Q: The target is a DUF1064 domain-containing protein from Gammaproteobacteria: MNKTEEAYAAHLTLQLAAGAIAWFRFESVKLKLAEKTHLTIDFFVMTAAGDLEAHEVKGFWEEDARVKVKVAAAMYPFRFLAVQRAPGGGWKTEVFS

The starting binder is a nanobody, numbered sequentially along its chain: DVQLVESGGGLVQPGGSLRLSCAASGFTFSKNVNGWFRQAPGKEREFIGAISGRNGDIFYAVSEKGRFTISRDNSKNTLYLQMNSLRPEDTAVYYCAAYNYDPRSNTVIKYWGQGTLVTVSS

The two are predicted to dock like this:
Amino acid sequence: MNKTEEAYAAHLTLQLAAGAIAWFRFESVKLKLAEKTHLTIDFFVMTAAGDLEAHEVKGFWEEDARVKVKVAAAMYPFRFLAVQRAPGGGWKTEVFS
Amino acid sequence: DVQLVESGGGLVQPGGSLRLSCAASGFTFSKNVNGWFRQAPGKEREFIGAISGRNGDIFYAVSEKGRFTISRDNSKNTLYLQMNSLRPEDTAVYYCAAYNYDPRSNTVIKYWGQGTLVTVSS
């Protein structure tokens, strides 16, 4: 777990305490995109409403990582978010699905 | 062993103020998510707000309308809740909580204090 992922885990823990999410898991779901091509989800999250989301922490993304998230969002029925540390604190999100 | 001990509760008149304290032993607030909850008689425990130990981000429940302020003193390993403009509906047992995320087990461990009673009555 890198420093950006540690910060996001703390952010999700705040959301859990506040009741906005029901649970989260770090690197516990691996998605097959093609033969020998996979995406390990950084944080798999259930909202308080029961919706499932894949949160991908964007520290420094190479182009192939972004392509994998786009492919996964087209193949799987849950919501895909890229999350990035905002200047001055907080988090920015980008929705792929 | 982890212990959280709340103090500062008591009887206060409507419009008054109180400052609650939560002293921690067996862990460090600066490494955990820490917060305040309350439970009125016959109601479920209600989230008030929390502070992240790593970066100091603070989150408040929307219903608090800015009357409550969370702070902490890392040198004393103590969390505070400043409550202003108190109303009778703020009468509850107030609890300190700590949330420790363990990436090895991929779980959040919750710790609770014993609670301190706040009564707002004329």

Where do they meet?

A: Mainly along a target helix spanning K3 to A18, and at strand residues F24 to F26, R85 and W91. All structures and binding effects here come from computation, not measurement.

Q: Say we put N55D into the binder. Gain, loss or no real change?

A: A predicted gain, so this variant becomes the incumbent, our best so far. In CDR2, asparagine only grazes target R85, whereas negatively charged aspartate forms a salt bridge with it.

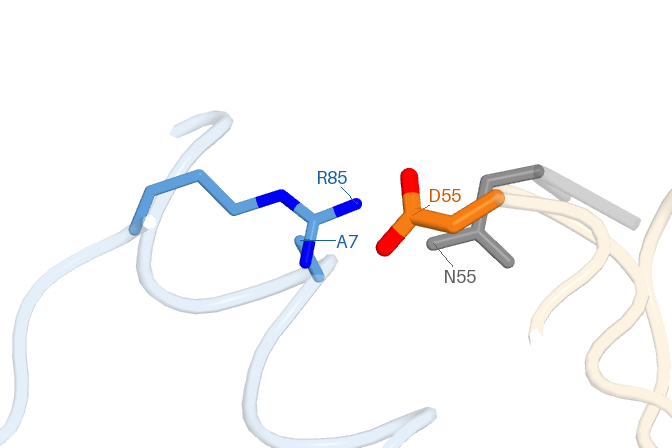
N55D near target A7 and R85, with the old side chain gray, the new orange and target residues blue. Here and below, any dashes link polar atoms that lie close in one sampled model; some don't hold up in repeat predictions, and the text doesn't count them.

Q: Would swapping the incumbent for its Y99V variant improve binding?

A: No, a predicted setback. This CDR3 tyrosine rests against target T13 and A17. Valine keeps only T13, probably for lack of reach, and binder V108 loses target F24.

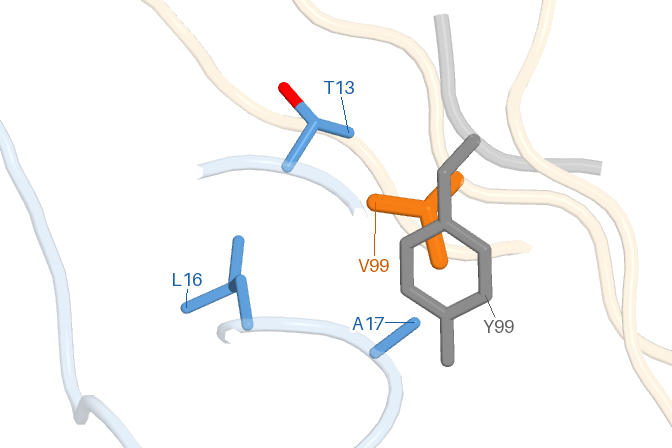
Y99V beside target T13, L16 and A17.

Q: How does N106W change affinity?

A: It is predicted to fall sharply. In CDR3, N106 lies against target R25 and F26, hydrogen-bonding to the F26 backbone and S28. The variant has no reliable pose; tryptophan's bulk may disrupt that arrangement.

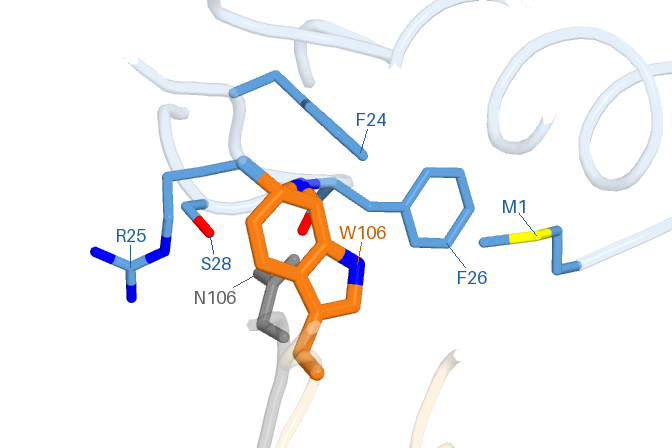
N106W beside target F24, R25, F26 and S28.

Q: Does Y101E compromise binding?

A: Yes, severely in the predictions, leaving no dependable pose. The CDR3 tyrosine contacts target M1, A9 and F24, a nonpolar patch that presumably suits a ring better than a charge.

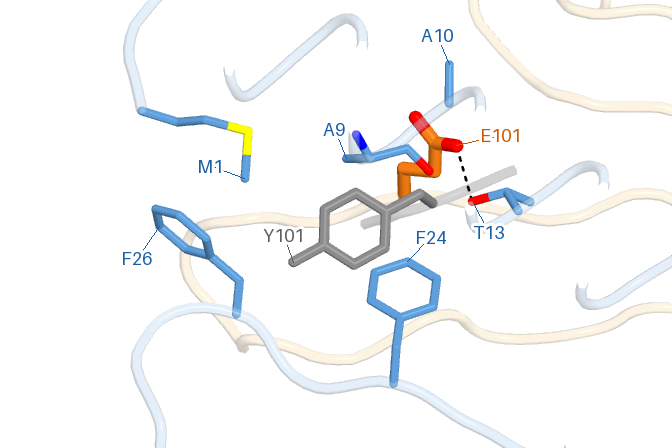
Y101E near target M1, A9 and F24.

Q: Say we combine I51E/D57W/N106I. Gain, loss or neither?

A: A large predicted loss. Binder I51 and D57 skim target L14, D57 also brushes target R85, and binder N106 supplies hydrogen bonds. With three substitutions and an uncertain pose, this variant cannot assign blame.

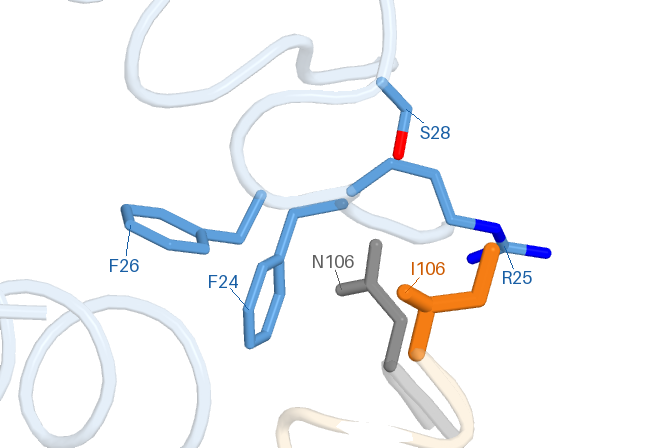
N106I, one of the three substitutions, near target R25, F26 and S28.

Q: Would N106I alone improve on the incumbent?

A: No, a major predicted setback, again without a reliable pose. Isoleucine's side chain cannot hydrogen-bond as asparagine's does, and this substitution could suffice to explain the previous loss.

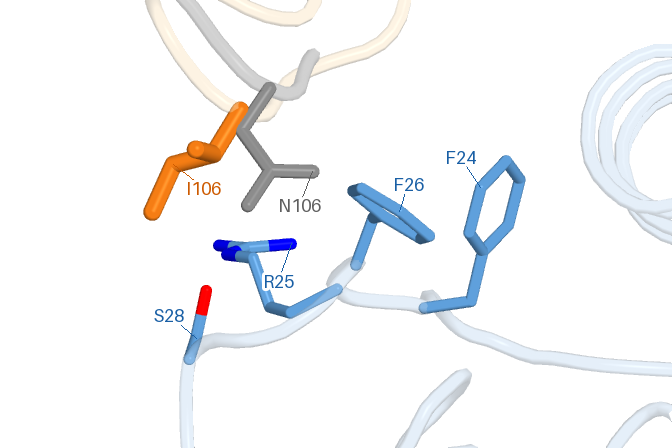
N106I beside target F24, R25, F26 and S28.

Q: What does S52D do to affinity?

A: Predicted affinity stays about level, so S52 remains. Either residue only skirts target A10 and L14. Elsewhere, changes may cancel: binder V33 gains target A10 and binder R54 hydrogen-bonds to target E6's backbone, while binder F59 loses target L14.

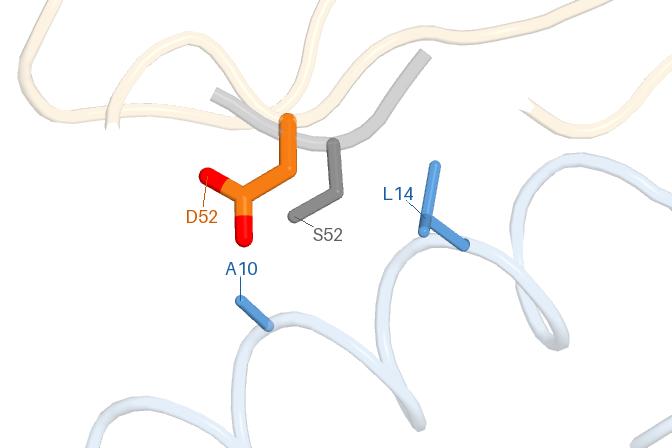
S52D near target A10 and L14.

Q: Does N32A compromise binding?

A: No, it is a predicted improvement and is carried forward. Neither residue at this CDR1 position touches the target consistently, so the contacts do not explain it.

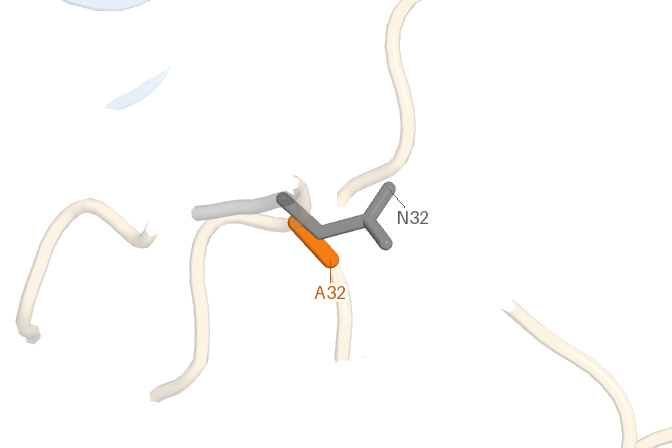
N32A, with no target residue close enough to draw.

Q: Say we introduce D55W. Gain, loss or no real change?

A: A computed gain, giving a new incumbent. The salt bridge to target R85 goes, but tryptophan covers target E6, A7 and A10, and its backbone hydrogen-bonds to R85. Binder K31 also gains a salt bridge to target E6. A broad ring against the helix apparently outweighs the old charge pair.

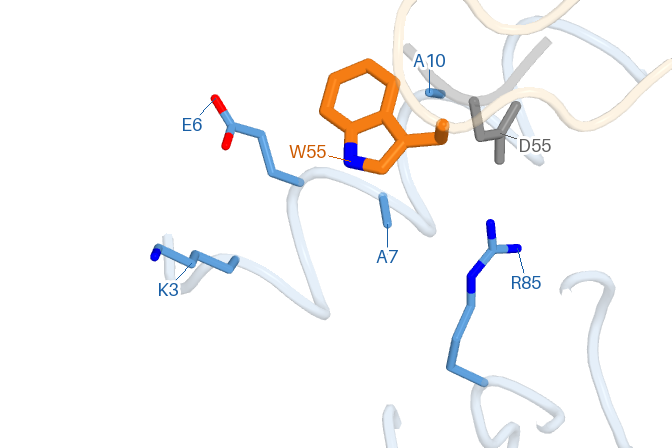
D55W beside target E6, A7, A10 and R85.

Q: Would switching to the I51E variant help?

A: No, the predicted move is lateral, and I51 stays. Both side chains hardly reach target L14, which may explain the tolerance, although binder K31 loses its salt bridge.

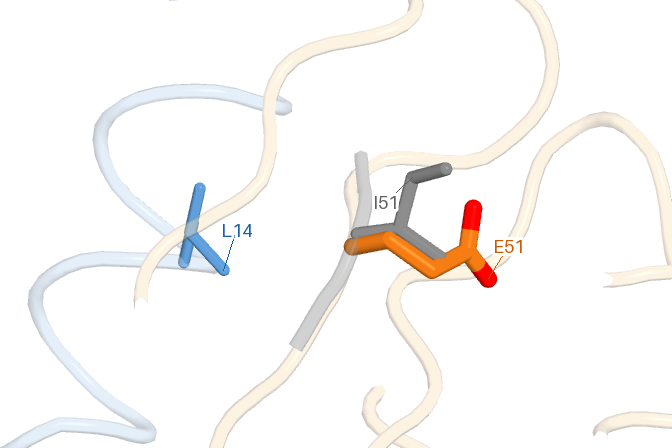
I51E near target L14.

Q: How does V33L change affinity?

A: Modelled affinity drops steeply. Both residues at this CDR1 position contact target T13 and L14, but binder K31 loses target E6, and target R85 loses its hydrogen bond to binder W55 and salt bridge to binder D57. Leucine's extra length may nudge the binder out of position.

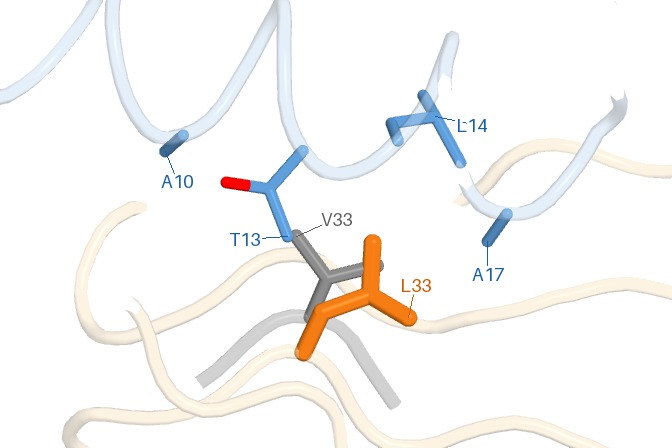
V33L beside target A10, T13 and L14.

Q: Does D57M compromise binding relative to the incumbent?

A: Yes, the predicted damage is large. Methionine trades the salt bridge with target R85 for packing against target A10 and H11, and the binder's K31 bridge and W55 hydrogen bond disappear. This position seems to prefer an acidic side chain.

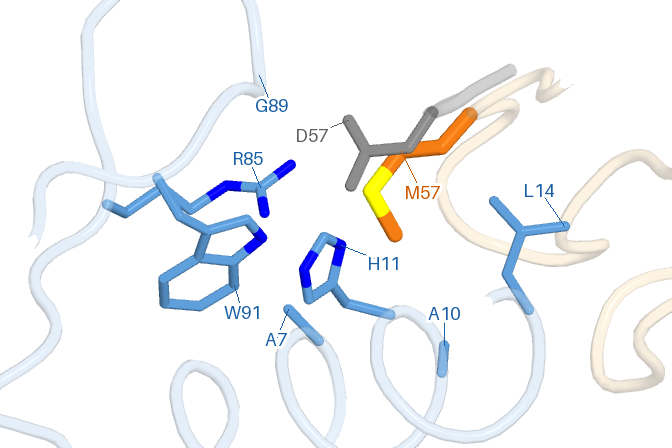
D57M near target A10, H11 and R85.

Q: Say we make V33Y/Y99R/V108L. Gain, loss or neither?

A: A heavy predicted loss, with no trustworthy pose. All three original residues contact target T13, with L14, A17, L16 and F24 shared among them. Added bulk or charge could spoil this packing, but the effects are not separated.

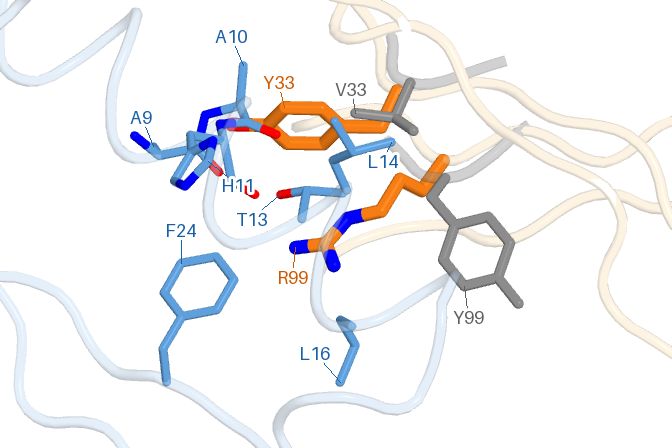
Y99R and V33Y laid onto the earlier design's pose, near target T13, L14 and L16.

Q: Would the V33D variant improve on the incumbent?

A: No, a large predicted setback. Aspartate keeps target L14 but exchanges T13 for A10, and the binder's K31 bridge and W55 hydrogen bond are lost. Burying a charge against this largely nonpolar surface is probably costly.

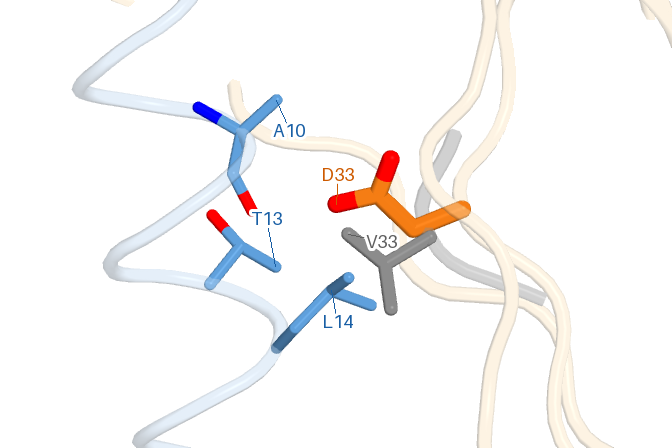
V33D beside target A10, T13 and L14.

Q: How does N34M/D57E/N100L change affinity?

A: Predicted affinity rises, and all three join the incumbent. Binder position 57 gives up its bridge to target R85; the longer glutamate hydrogen-bonds to target H11 and lies against H11 and L14. Binder positions 34 and 100 make no persistent contact before or after. The gain comes despite losing the K31 bridge, the W55 hydrogen bond and Y101's contact with target A9, and no single substitution can take credit.

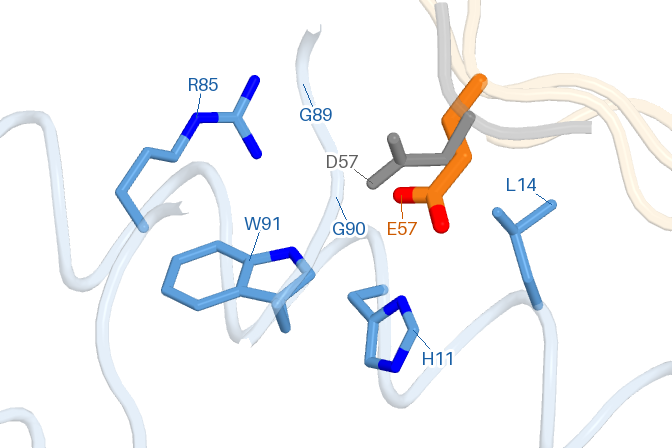
D57E near target H11, L14, R85 and W91.

Q: Does Y99I compromise binding?

A: Yes, predicted binding weakens. Isoleucine keeps target T13 and A17, and binder Y101 and P103 gain target A9 and M1, respectively. However, binder V33 loses target A10 and, as with Y99V, V108 loses target F24. Tyrosine may help position its neighbors.

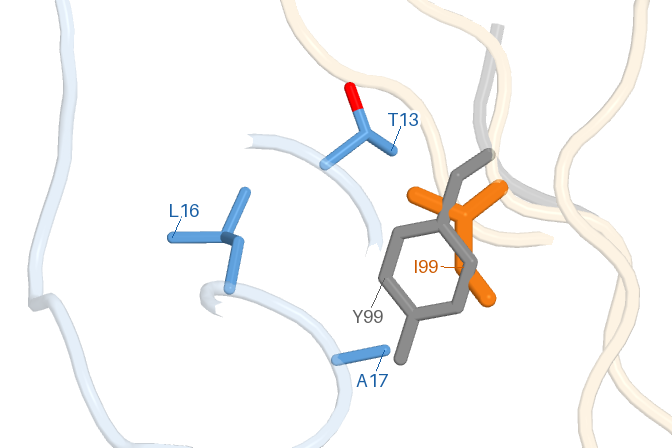
Y99I beside target T13, L16 and A17.

Q: Say we introduce W55Q/N106W/V108Y. Gain, loss or neither?

A: A predicted loss. Glutamine keeps only target A7 of tryptophan's helix contacts. W106 exchanges target R25 for S28 and bonds to target F26 backbone to backbone. Y108 keeps target F24 but trades L16 for A9 and T13. Binder Y101 and T107 gain strand contacts, while R54, E57 and F59 lose helix contacts. Tryptophan can thus fit at 106 in this company, but the combination seems to loosen the hold on the helix.

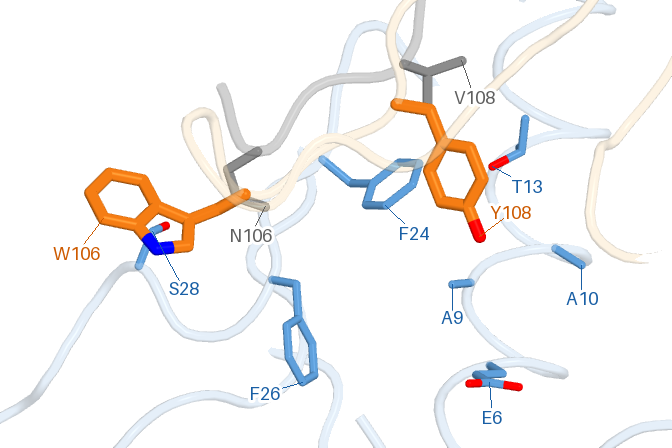
N106W and V108Y near target T13, F24, F26 and S28.

Q: Would V33Y alone improve on the incumbent?

A: No, a severe predicted setback, with no reliable pose. Valine nestles against target A10, T13 and L14, where there is probably no room for a ring.

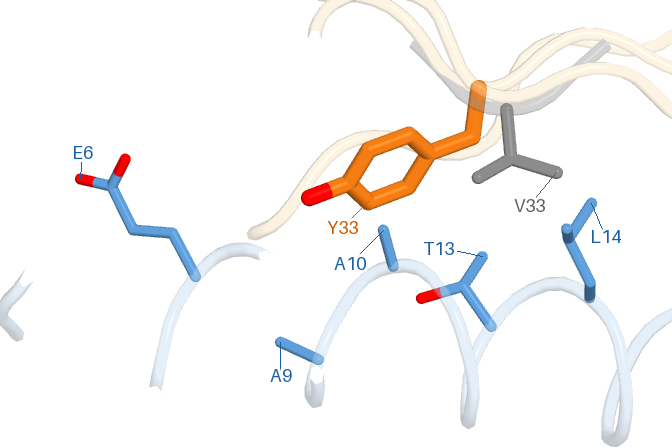
V33Y beside target A10, T13 and L14.

Q: Which design ranks highest overall?

A: The one carrying N32A/N34M/N55W/D57E/N100L, predicted to bind far better than the start, with a confidently modelled interface: DVQLVESGGGLVQPGGSLRLSCAASGFTFSKAVMGWFRQAPGKEREFIGAISGRWGEIFYAVSEKGRFTISRDNSKNTLYLQMNSLRPEDTAVYYCAAYLYDPRSNTVIKYWGQGTLVTVSS

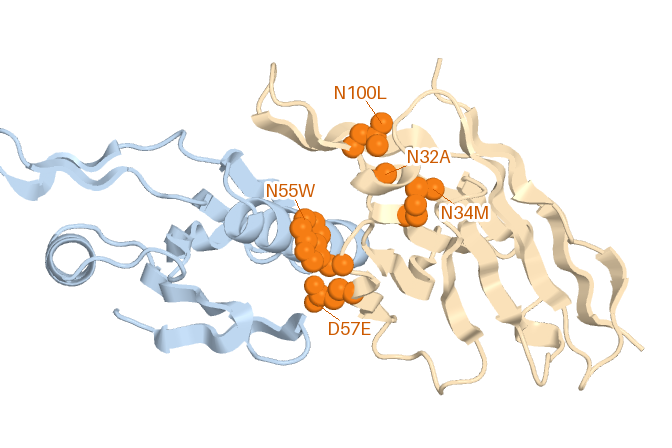
The final complex, with the target pale blue, the binder pale orange and side chains differing from the start as orange spheres.

Q: So what does this target want from a binder?

A: The predictions favor close packing along the target helix: a compact valine at binder position 33 against A10, T13 and L14, tryptophan at 55 over E6, A7 and A10, and tyrosine at 99 against T13 and A17. They also favor an acidic residue at 57, within reach of target H11 or R85. Binder F47 and F59 add packing and R54 pairs with target E6, though none is varied.

Toward the target strand, they favor asparagine at 106 for its hydrogen bond to the F26 backbone, and tyrosine at 101 beside target M1. Binder V108 covers target L16 and F24 but is never changed alone. They disfavor extra bulk or negative charge at 33, methionine at 57, smaller branched residues at 99, glutamate at 101 and hydrophobic replacements at 106.